A minibinder against a Streptomyces EVE domain-containing protein

The target was an EVE domain-containing protein from Streptomyces, with the sequence: MTIVQNWIYCLRPAQTLMDGELATKEWVSALSETLPDRELCLAARRYMEPGDRVWFYFATPVREIAALAEVRSAPYELPGGSGPRWKVAVALDPHATSALCDQPVPLVALANQHPQGVFRATAADLALLEAHAGLRRERAA

The starting binder had the sequence: SEEAELKLSFMQKFLKLIAQAKNPKVYGRQVKRYKNLLKAAKRFKEENPALAAETQELIKDIEEQLREFQRKNEEYLRSQ

This is the structural model for those sequences.
Amino acid sequence: MTIVQNWIYCLRPAQTLMDGELATKEWVSALSETLPDRELCLAARRYMEPGDRVWFYFATPVREIAALAEVRSAPYELPGGSGPRWKVAVALDPHATSALCDQPVPLVALANQHPQGVFRATAADLALLEAHAGLRRERAA
Amino acid sequence: SEEAELKLSFMQKFLKLIAQAKNPKVYGRQVKRYKNLLKAAKRFKEENPALAAETQELIKDIEEQLREFQRKNEEYLRSQ
Repeated sequence: MTIVQNWIYCLRPAQTLMDGELATKEWVSALSETLPDRELCLAARRYMEPGDRVWFYFATPVREIAALAEVRSAPYELPGGSGPRWKVAVALDPHATSALCDQPVPLVALANQHPQGVFRATAADLALLEAHAGLRRERAA
Repeated sequence: SEEAELKLSFMQKFLKLIAQAKNPKVYGRQVKRYKNLLKAAKRFKEENPALAAETQELIKDIEEQLREFQRKNEEYLRSQ
């Protein structure tokens, strides 16, 4: 049993996800509500595990966290790529993503004021993210 | 230009994506998405005369879908 990891994943406006999907806030939001079972292929960190959370940060000009996904696979390697890159499959959480689109977490509220790449959320940032995402889980209390 | 053709292609793909919505709970947000896409397409038509005919067909499709989803959303809200 491992602790669910929470990753902040930075997306740029011109970035194309695997399979040509757009990495814009509008596309991700629409995808989560229209095709919630669609899995996205992302560059992985080697320690990502199924059940981990991926919080999408949409870079300038948006500068907000406005989507949440769950990691659905162990890291795998795609054949025929231009280099050795680990990938994971993720699925958007439509309820959490809708809540985040309504009340995004802006850059100014995050500990890291210069988010780049993929990194772990701090405990303080995670508490804020969960509140905005409407995540209400039964804790052992 | 190639950049303009890519933008038109993205708007066409986005229209196809949002038209697939099956869950009535999202119809209100889809209406908003259609309105925003319509605004973007009209602006794009003005900025890109070489693609005006193709963009006008996109606008027509957006307007048709917007009317349909507005009606569906009104019916859903009344049924609640």

All structures and binding outcomes here were computed, and none was measured in an assay.

The first mutant changed Leu17 to Tyr and Arg29 to His, and what came out was a steep decline in predicted binding. No reliable pose was found. Leu17, on the binder's first helix, had nestled among the target's Trp27, Ala30, Leu31, Thr34 and Leu35. Arg29, on the second helix, had formed a salt bridge to target Glu33 and a hydrogen bond to target Ser98. Tyrosine may have been too bulky and polar for the first site, or histidine too short and weakly charged for the second. The starting sequence remained the working design.

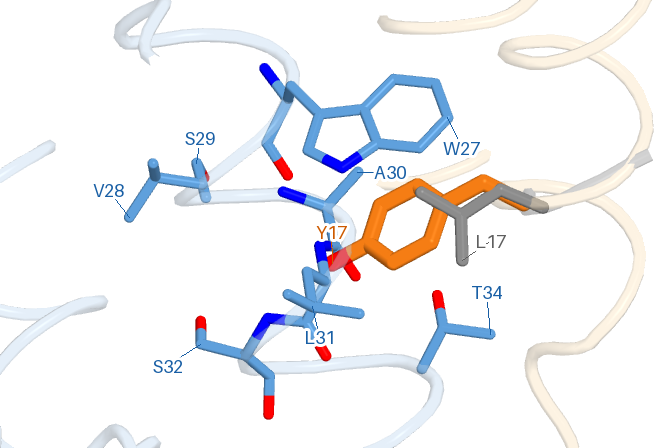
Leu17 to Tyr, overlaid on the earlier pose near target Trp27, Ala30, Leu31 and Thr34, with the old side chain gray, the new one orange and target residues blue. Throughout, dashed lines are the polar contacts of just the one model drawn; the discussion ignores those that don't recur across predictions.

The binder was next altered by Lys13 to Asp and Leu17 to Phe, and its predicted grip was greatly loosened. The complex could not be modelled with confidence. Lys13 had lain against target Trp27, and a short, acidic aspartate would be a poor substitute beside that ring. Phenylalanine also asked the hydrophobic patch to accept something larger and stiffer than leucine.

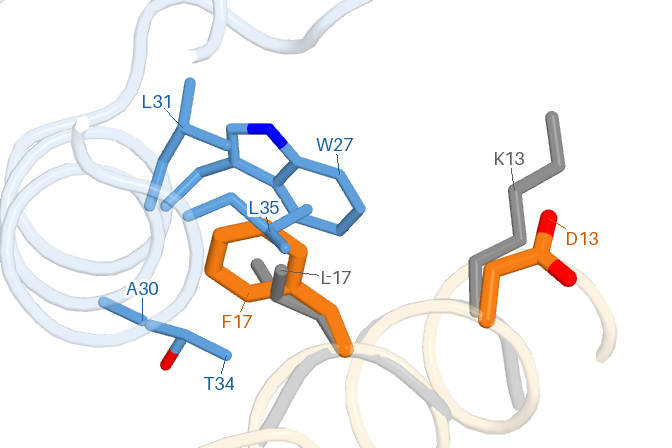
Lys13 to Asp and Leu17 to Phe, overlaid on the earlier pose near target Trp27, Leu31 and Leu35.

After Lys13 to Ala and Arg33 to Phe, the computed affinity was much lower, with no dependable pose. Binder Arg33 had hydrogen-bonded to target Ser29, including its backbone, rested on target Ala30 and paired with target Glu33. Phenylalanine could supply none of those polar bonds, while alanine probably left target Trp27 less covered.

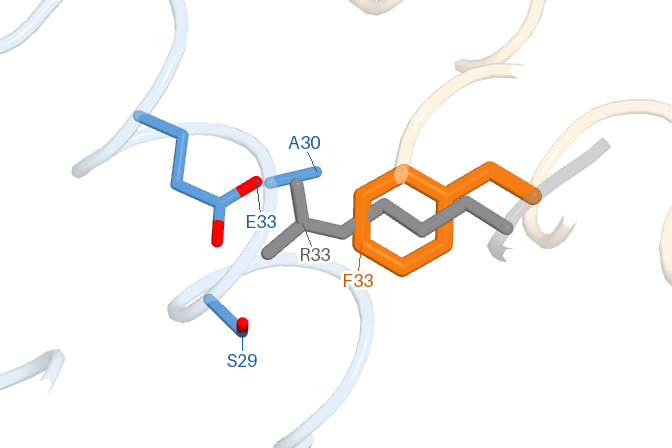
Arg33 to Phe, with target Ser29, Ala30 and Glu33.

The mutant with Phe10 to Leu and Ala21 to Arg was predicted to bind far less avidly than the working design. Its placement was uncertain. Binder Phe10 had leaned on target Leu22, and Ala21, in the loop between the binder's helices, had just grazed target Thr34. The smaller leucine may have lost useful surface, or the long arginine may have been hard to accommodate.

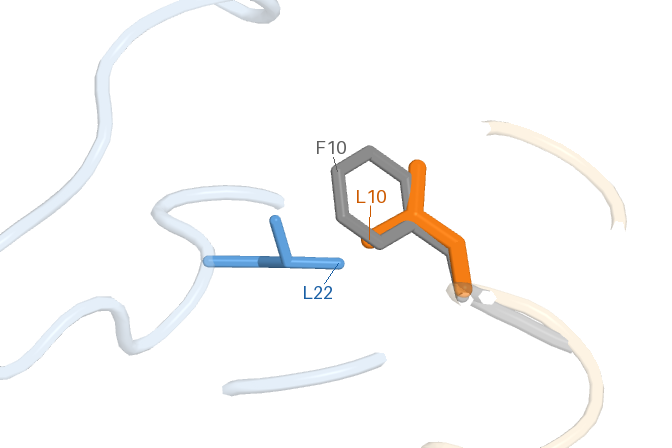
Phe10 to Leu, overlaid on the earlier pose beside target Leu22.

Grafting Val26 to Lys and Arg29 to Gln onto the working design sharply weakened its modelled grip and left no convincing pose. Val26, in the binder's loop, had sat against target Glu33. A lysine near that acid might seem sensible, but neutral glutamine could not keep the salt bridge that Arg29 had made to it.

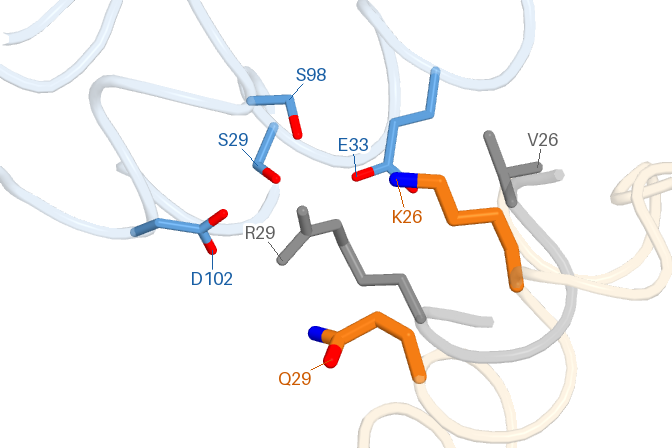
Val26 to Lys and Arg29 to Gln, with target Glu33, Ser98 and Asp102.

With Phe10 to Arg and Val26 to Met, the predicted interaction was disfavoured. Arginine still lay against target Leu22 and methionine against target Glu33, so the contacts alone did not explain the loss. A charged, flexible side chain may simply have been a poorer partner for leucine than an aromatic ring.

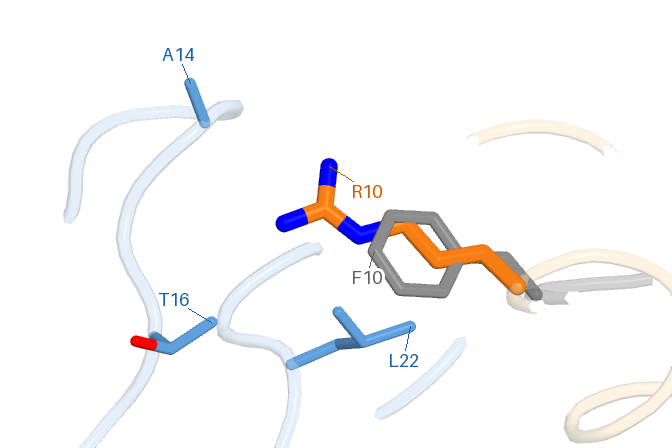
Phe10 to Arg, with target Ala14, Thr16 and Leu22.

Introducing Gln30 to Phe and Arg33 to Tyr brought an improvement in predicted binding. Binder Gln30 had only brushed target Thr34, whereas phenylalanine lay across target Ala30 and Glu33. Tyrosine gave up the arginine's salt bridge but kept a hydrogen bond to target Ser29 and rested against that residue and target Glu26. Elsewhere, binder Gln20 met target Thr34 and binder Arg29 met target Cys101, while binder Phe14 lost touch with target Ala30. The two rings plausibly covered the target helix more fully, though their shares could not be separated. This became the working design.

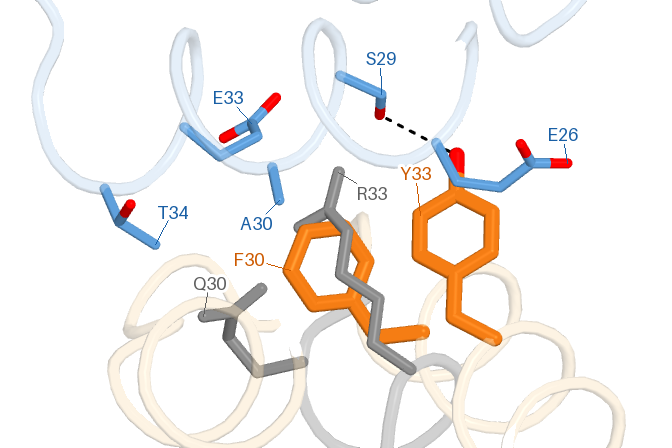
Gln30 to Phe and Arg33 to Tyr, with target Glu26, Ser29, Ala30 and Glu33.

The binder was then altered by Phe14 to Leu and Phe30 to Tyr, and its computed hold was much weakened. No trustworthy pose emerged. Binder Phe14 had covered target Glu26 and Trp27, which leucine might do less well, and the added hydroxyl at position 30 may have lacked room or a bonding partner.

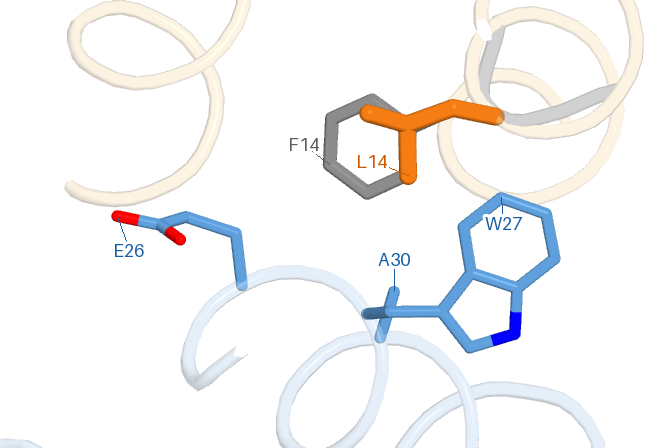
Phe14 to Leu, overlaid on the earlier pose near target Glu26, Trp27 and Ala30.

After Leu17 to Gln and Arg29 to His, the expected affinity was far lower, and the binder could not be placed reliably. In the working design, Arg29 bridged target Glu33 and Asp102 and hydrogen-bonded to target Ser98, backbone included. Histidine was unlikely to span that network, and glutamine put a polar amide where leucine had met a largely hydrophobic surface.

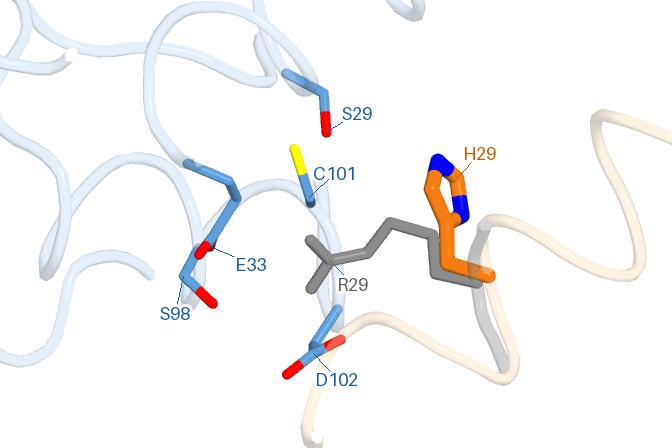
Arg29 to His, overlaid on the earlier pose near target Glu33, Ser98 and Asp102.

The mutant carrying Leu17 to Tyr and Phe30 to Met was likely, by prediction, to bind much less avidly. Its pose was unresolved. Binder Arg29 was intact this time, which added to the suspicion against tyrosine at 17, although trading the flat ring over target Ala30 and Glu33 for a flexible methionine could also have been responsible.

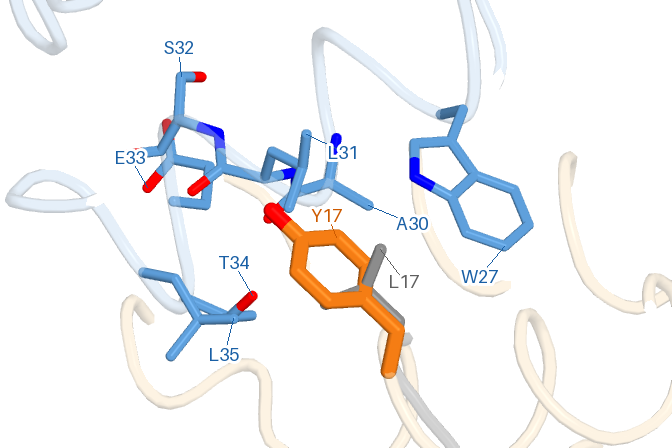
Leu17 to Tyr, overlaid on the earlier pose near target Trp27, Leu31 and Leu35.

Grafting Leu6 to Phe and Ile18 to Leu onto the working design greatly improved its predicted grip. The contacts offered little explanation. Binder position 6 had no persistent partner on the target before or after, and position 18 only skimmed target Ala30 in both cases. Binder Phe30 gained contact with target Thr34, and binder Arg29 lost it with target Cys101. Both changes were on the first helix and may have adjusted how it sat. They were carried forward together.

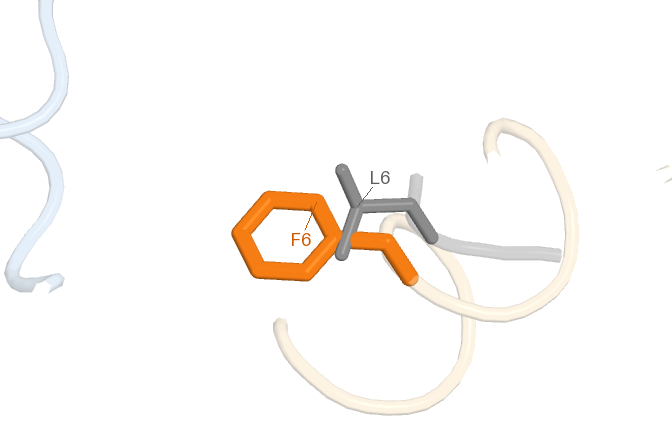
Leu6 to Phe, with no target residue near enough to be drawn.

Under Phe30 to Ile and Tyr34 to Phe, the modelled interaction was strongly disfavoured. Binder Phe30 had spread over target Ala30, Glu33 and Thr34, but isoleucine kept no lasting contact, and a hydrogen bond from binder Asn36 to target Glu26 also disappeared. Position 34 of the binder had no stable target contact in either form. The lost ring at 30 was the likelier cause, though an indirect effect from 34 remained possible.

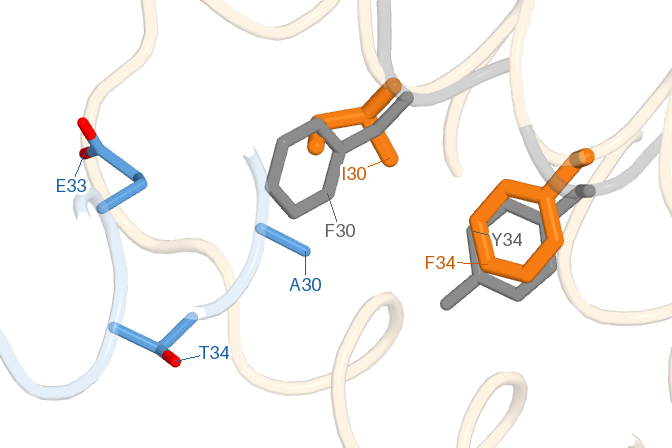
Phe30 to Ile and Tyr34 to Phe, with target Ala30, Glu33 and Thr34.

Introducing Leu17 to Phe and Gln20 to Leu gave a large decline in predicted binding. Phenylalanine kept all of leucine's partners and added target Thr34, which the new Leu20 also touched, as glutamine had. Binder Arg29 regained target Cys101, but binder Lys13 came close to the like-charged target Arg38. That repulsion, or a strained fit of the larger ring, may have outweighed the added contacts.

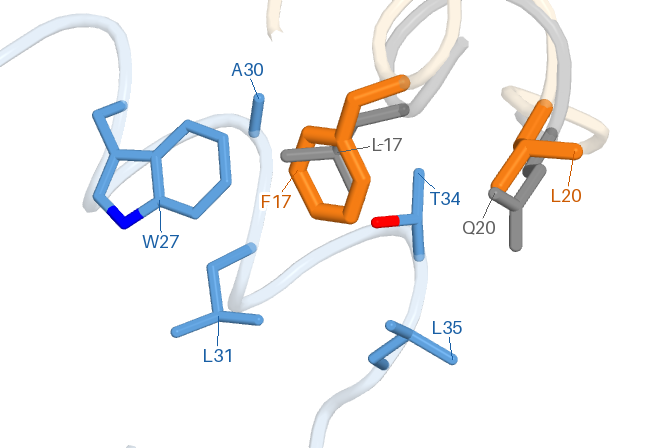
Leu17 to Phe and Gln20 to Leu, with target Trp27, Leu31, Thr34 and Leu35.

The binder was altered by Phe10 to Asp and Arg29 to Tyr, and its predicted grip slackened severely, leaving no credible pose. Binder Phe10 by now touched both Leu22 and Trp27 of the target, unwelcoming neighbours for a carboxylate. Tyrosine at 29 had no positive charge to offer target Glu33 and Asp102.

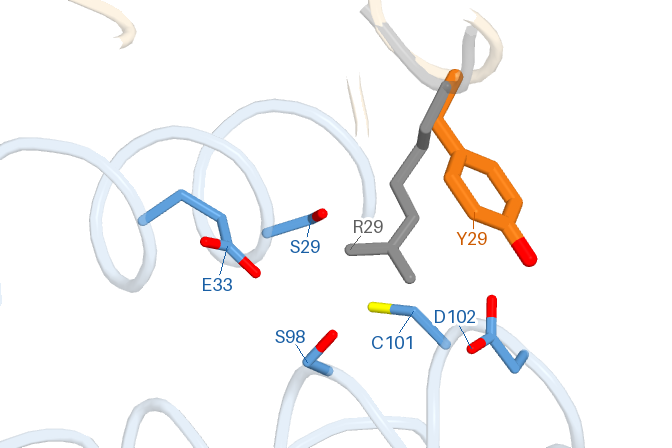
Arg29 to Tyr, overlaid on the earlier pose near target Glu33, Ser98 and Asp102.

After Phe10 to Tyr and Arg29 to Thr, the computed affinity was much lower and the docking was in doubt. Tyrosine preserved the ring facing target Leu22 and Trp27 but added a polar hydroxyl. Threonine, short and neutral, could not replace the arginine's salt bridges and was the more obvious suspect.

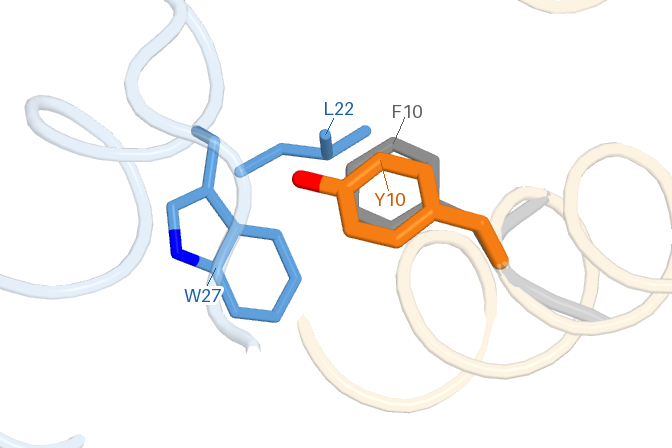
Phe10 to Tyr, overlaid on the earlier pose near target Leu22 and Trp27.

The mutant with Lys7 to Phe and Ala21 to Val was predicted to bind more avidly than the working design. Binder Lys7 had made no consistent contact, whereas phenylalanine settled against target Leu22. Valine, like alanine, only grazed target Thr34, and binder Asn36 gained packing against target Glu26. Extra hydrophobic cover for target Leu22 was a plausible reason, though neither change was tried alone. Both entered the working design.

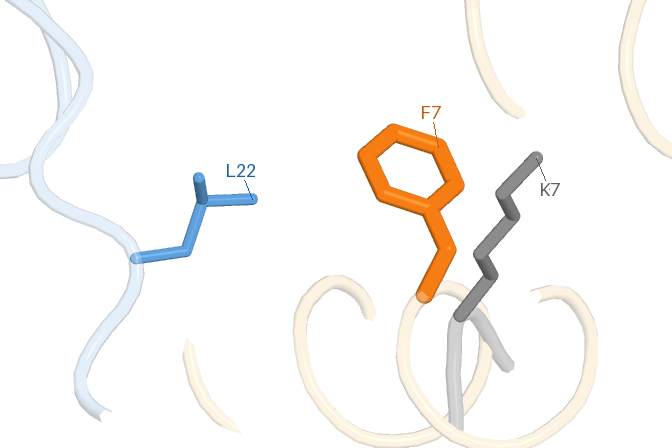
Lys7 to Phe, with target Leu22.

Grafting Asn23 to Tyr and Tyr33 to Asn onto that design greatly loosened its modelled grip, and no clear pose remained. Asn23, in the binder's loop, had been at the fringe of target Glu33. Binder Tyr33 had lain against target Glu26 and Ser29 and hydrogen-bonded to the latter. Asparagine can also form hydrogen bonds, but probably lacked the reach and surface.

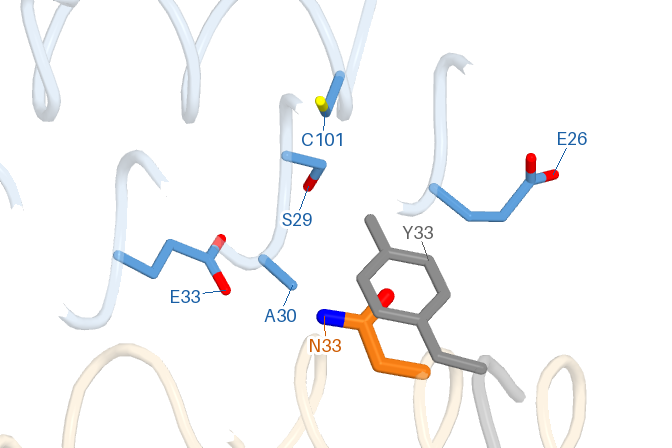
Tyr33 to Asn, with target Glu26, Ser29, Ala30 and Glu33.

With Lys22 to Glu and Arg29 to Lys, the predicted interaction was heavily disfavoured, with no secure placement. Binder Lys22 had no regular target contact, though reversing its charge could have mattered near an acidic surface. Lysine at 29 kept the positive charge, so the result hinted that arginine's broad guanidinium group was needed to engage target Glu33, Asp102 and Ser98 together.

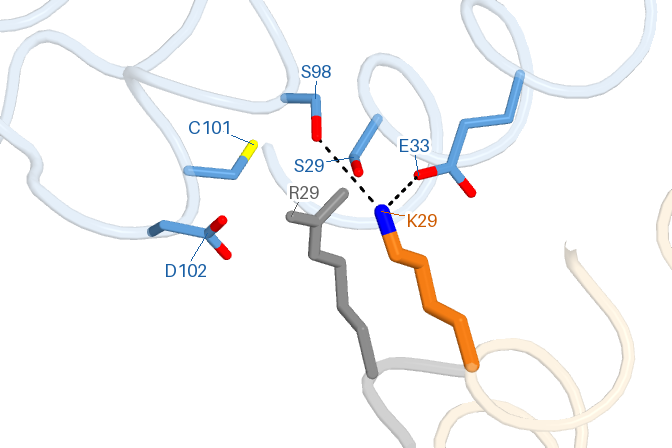
Arg29 to Lys, with target Glu33, Ser98 and Asp102.

The best design overall carried Leu6 to Phe, Lys7 to Phe, Ile18 to Leu, Ala21 to Val, Gln30 to Phe and Arg33 to Tyr. It was predicted to bind far better than the starting binder, with a confidently modelled interface in which binder Phe6 now rested on target Thr16 and Leu22.

Its sequence was: SEEAEFFLSFMQKFLKLLAQVKNPKVYGRFVKYYKNLLKAAKRFKEENPALAAETQELIKDIEEQLREFQRKNEEYLRSQ

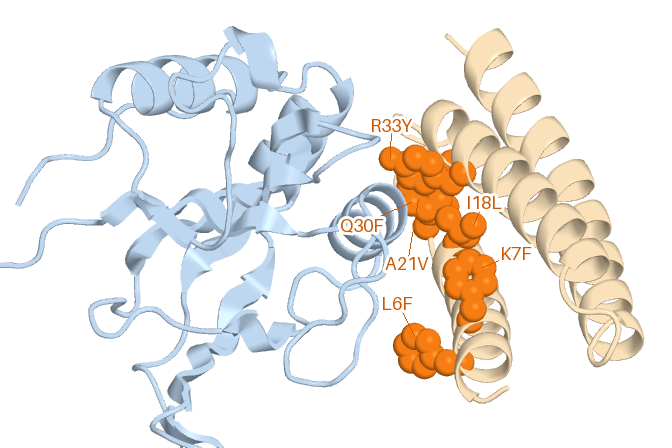
The final complex, with the target pale blue, the binder pale orange and the side chains that differ from the start as orange spheres.

For this target, the predictions favoured a hydrophobic face on the binder's first helix: phenylalanines at 6, 7 and 10 around target Leu22, Phe14 against target Glu26 and Trp27, and leucine at 17 in the patch formed by target Trp27, Ala30, Leu31 and Leu35. On the second helix, they favoured arginine at 29 for target Glu33, Asp102 and Ser98, phenylalanine at 30 over target Ala30, Glu33 and Thr34, and tyrosine at 33 to combine packing with a hydrogen bond to target Ser29. Binder Gln20, Val26 and Asn36 filled out the edges.

The predictions argued against replacing binder Arg29, even with lysine, against aromatic or polar residues at 17, and against departing from phenylalanine at 10, 14 or 30. They also discouraged a short side chain at 33. Because every mutant carried two changes, these preferences are inferences, best supported at 17 and 29, where different replacements repeatedly accompanied large predicted losses.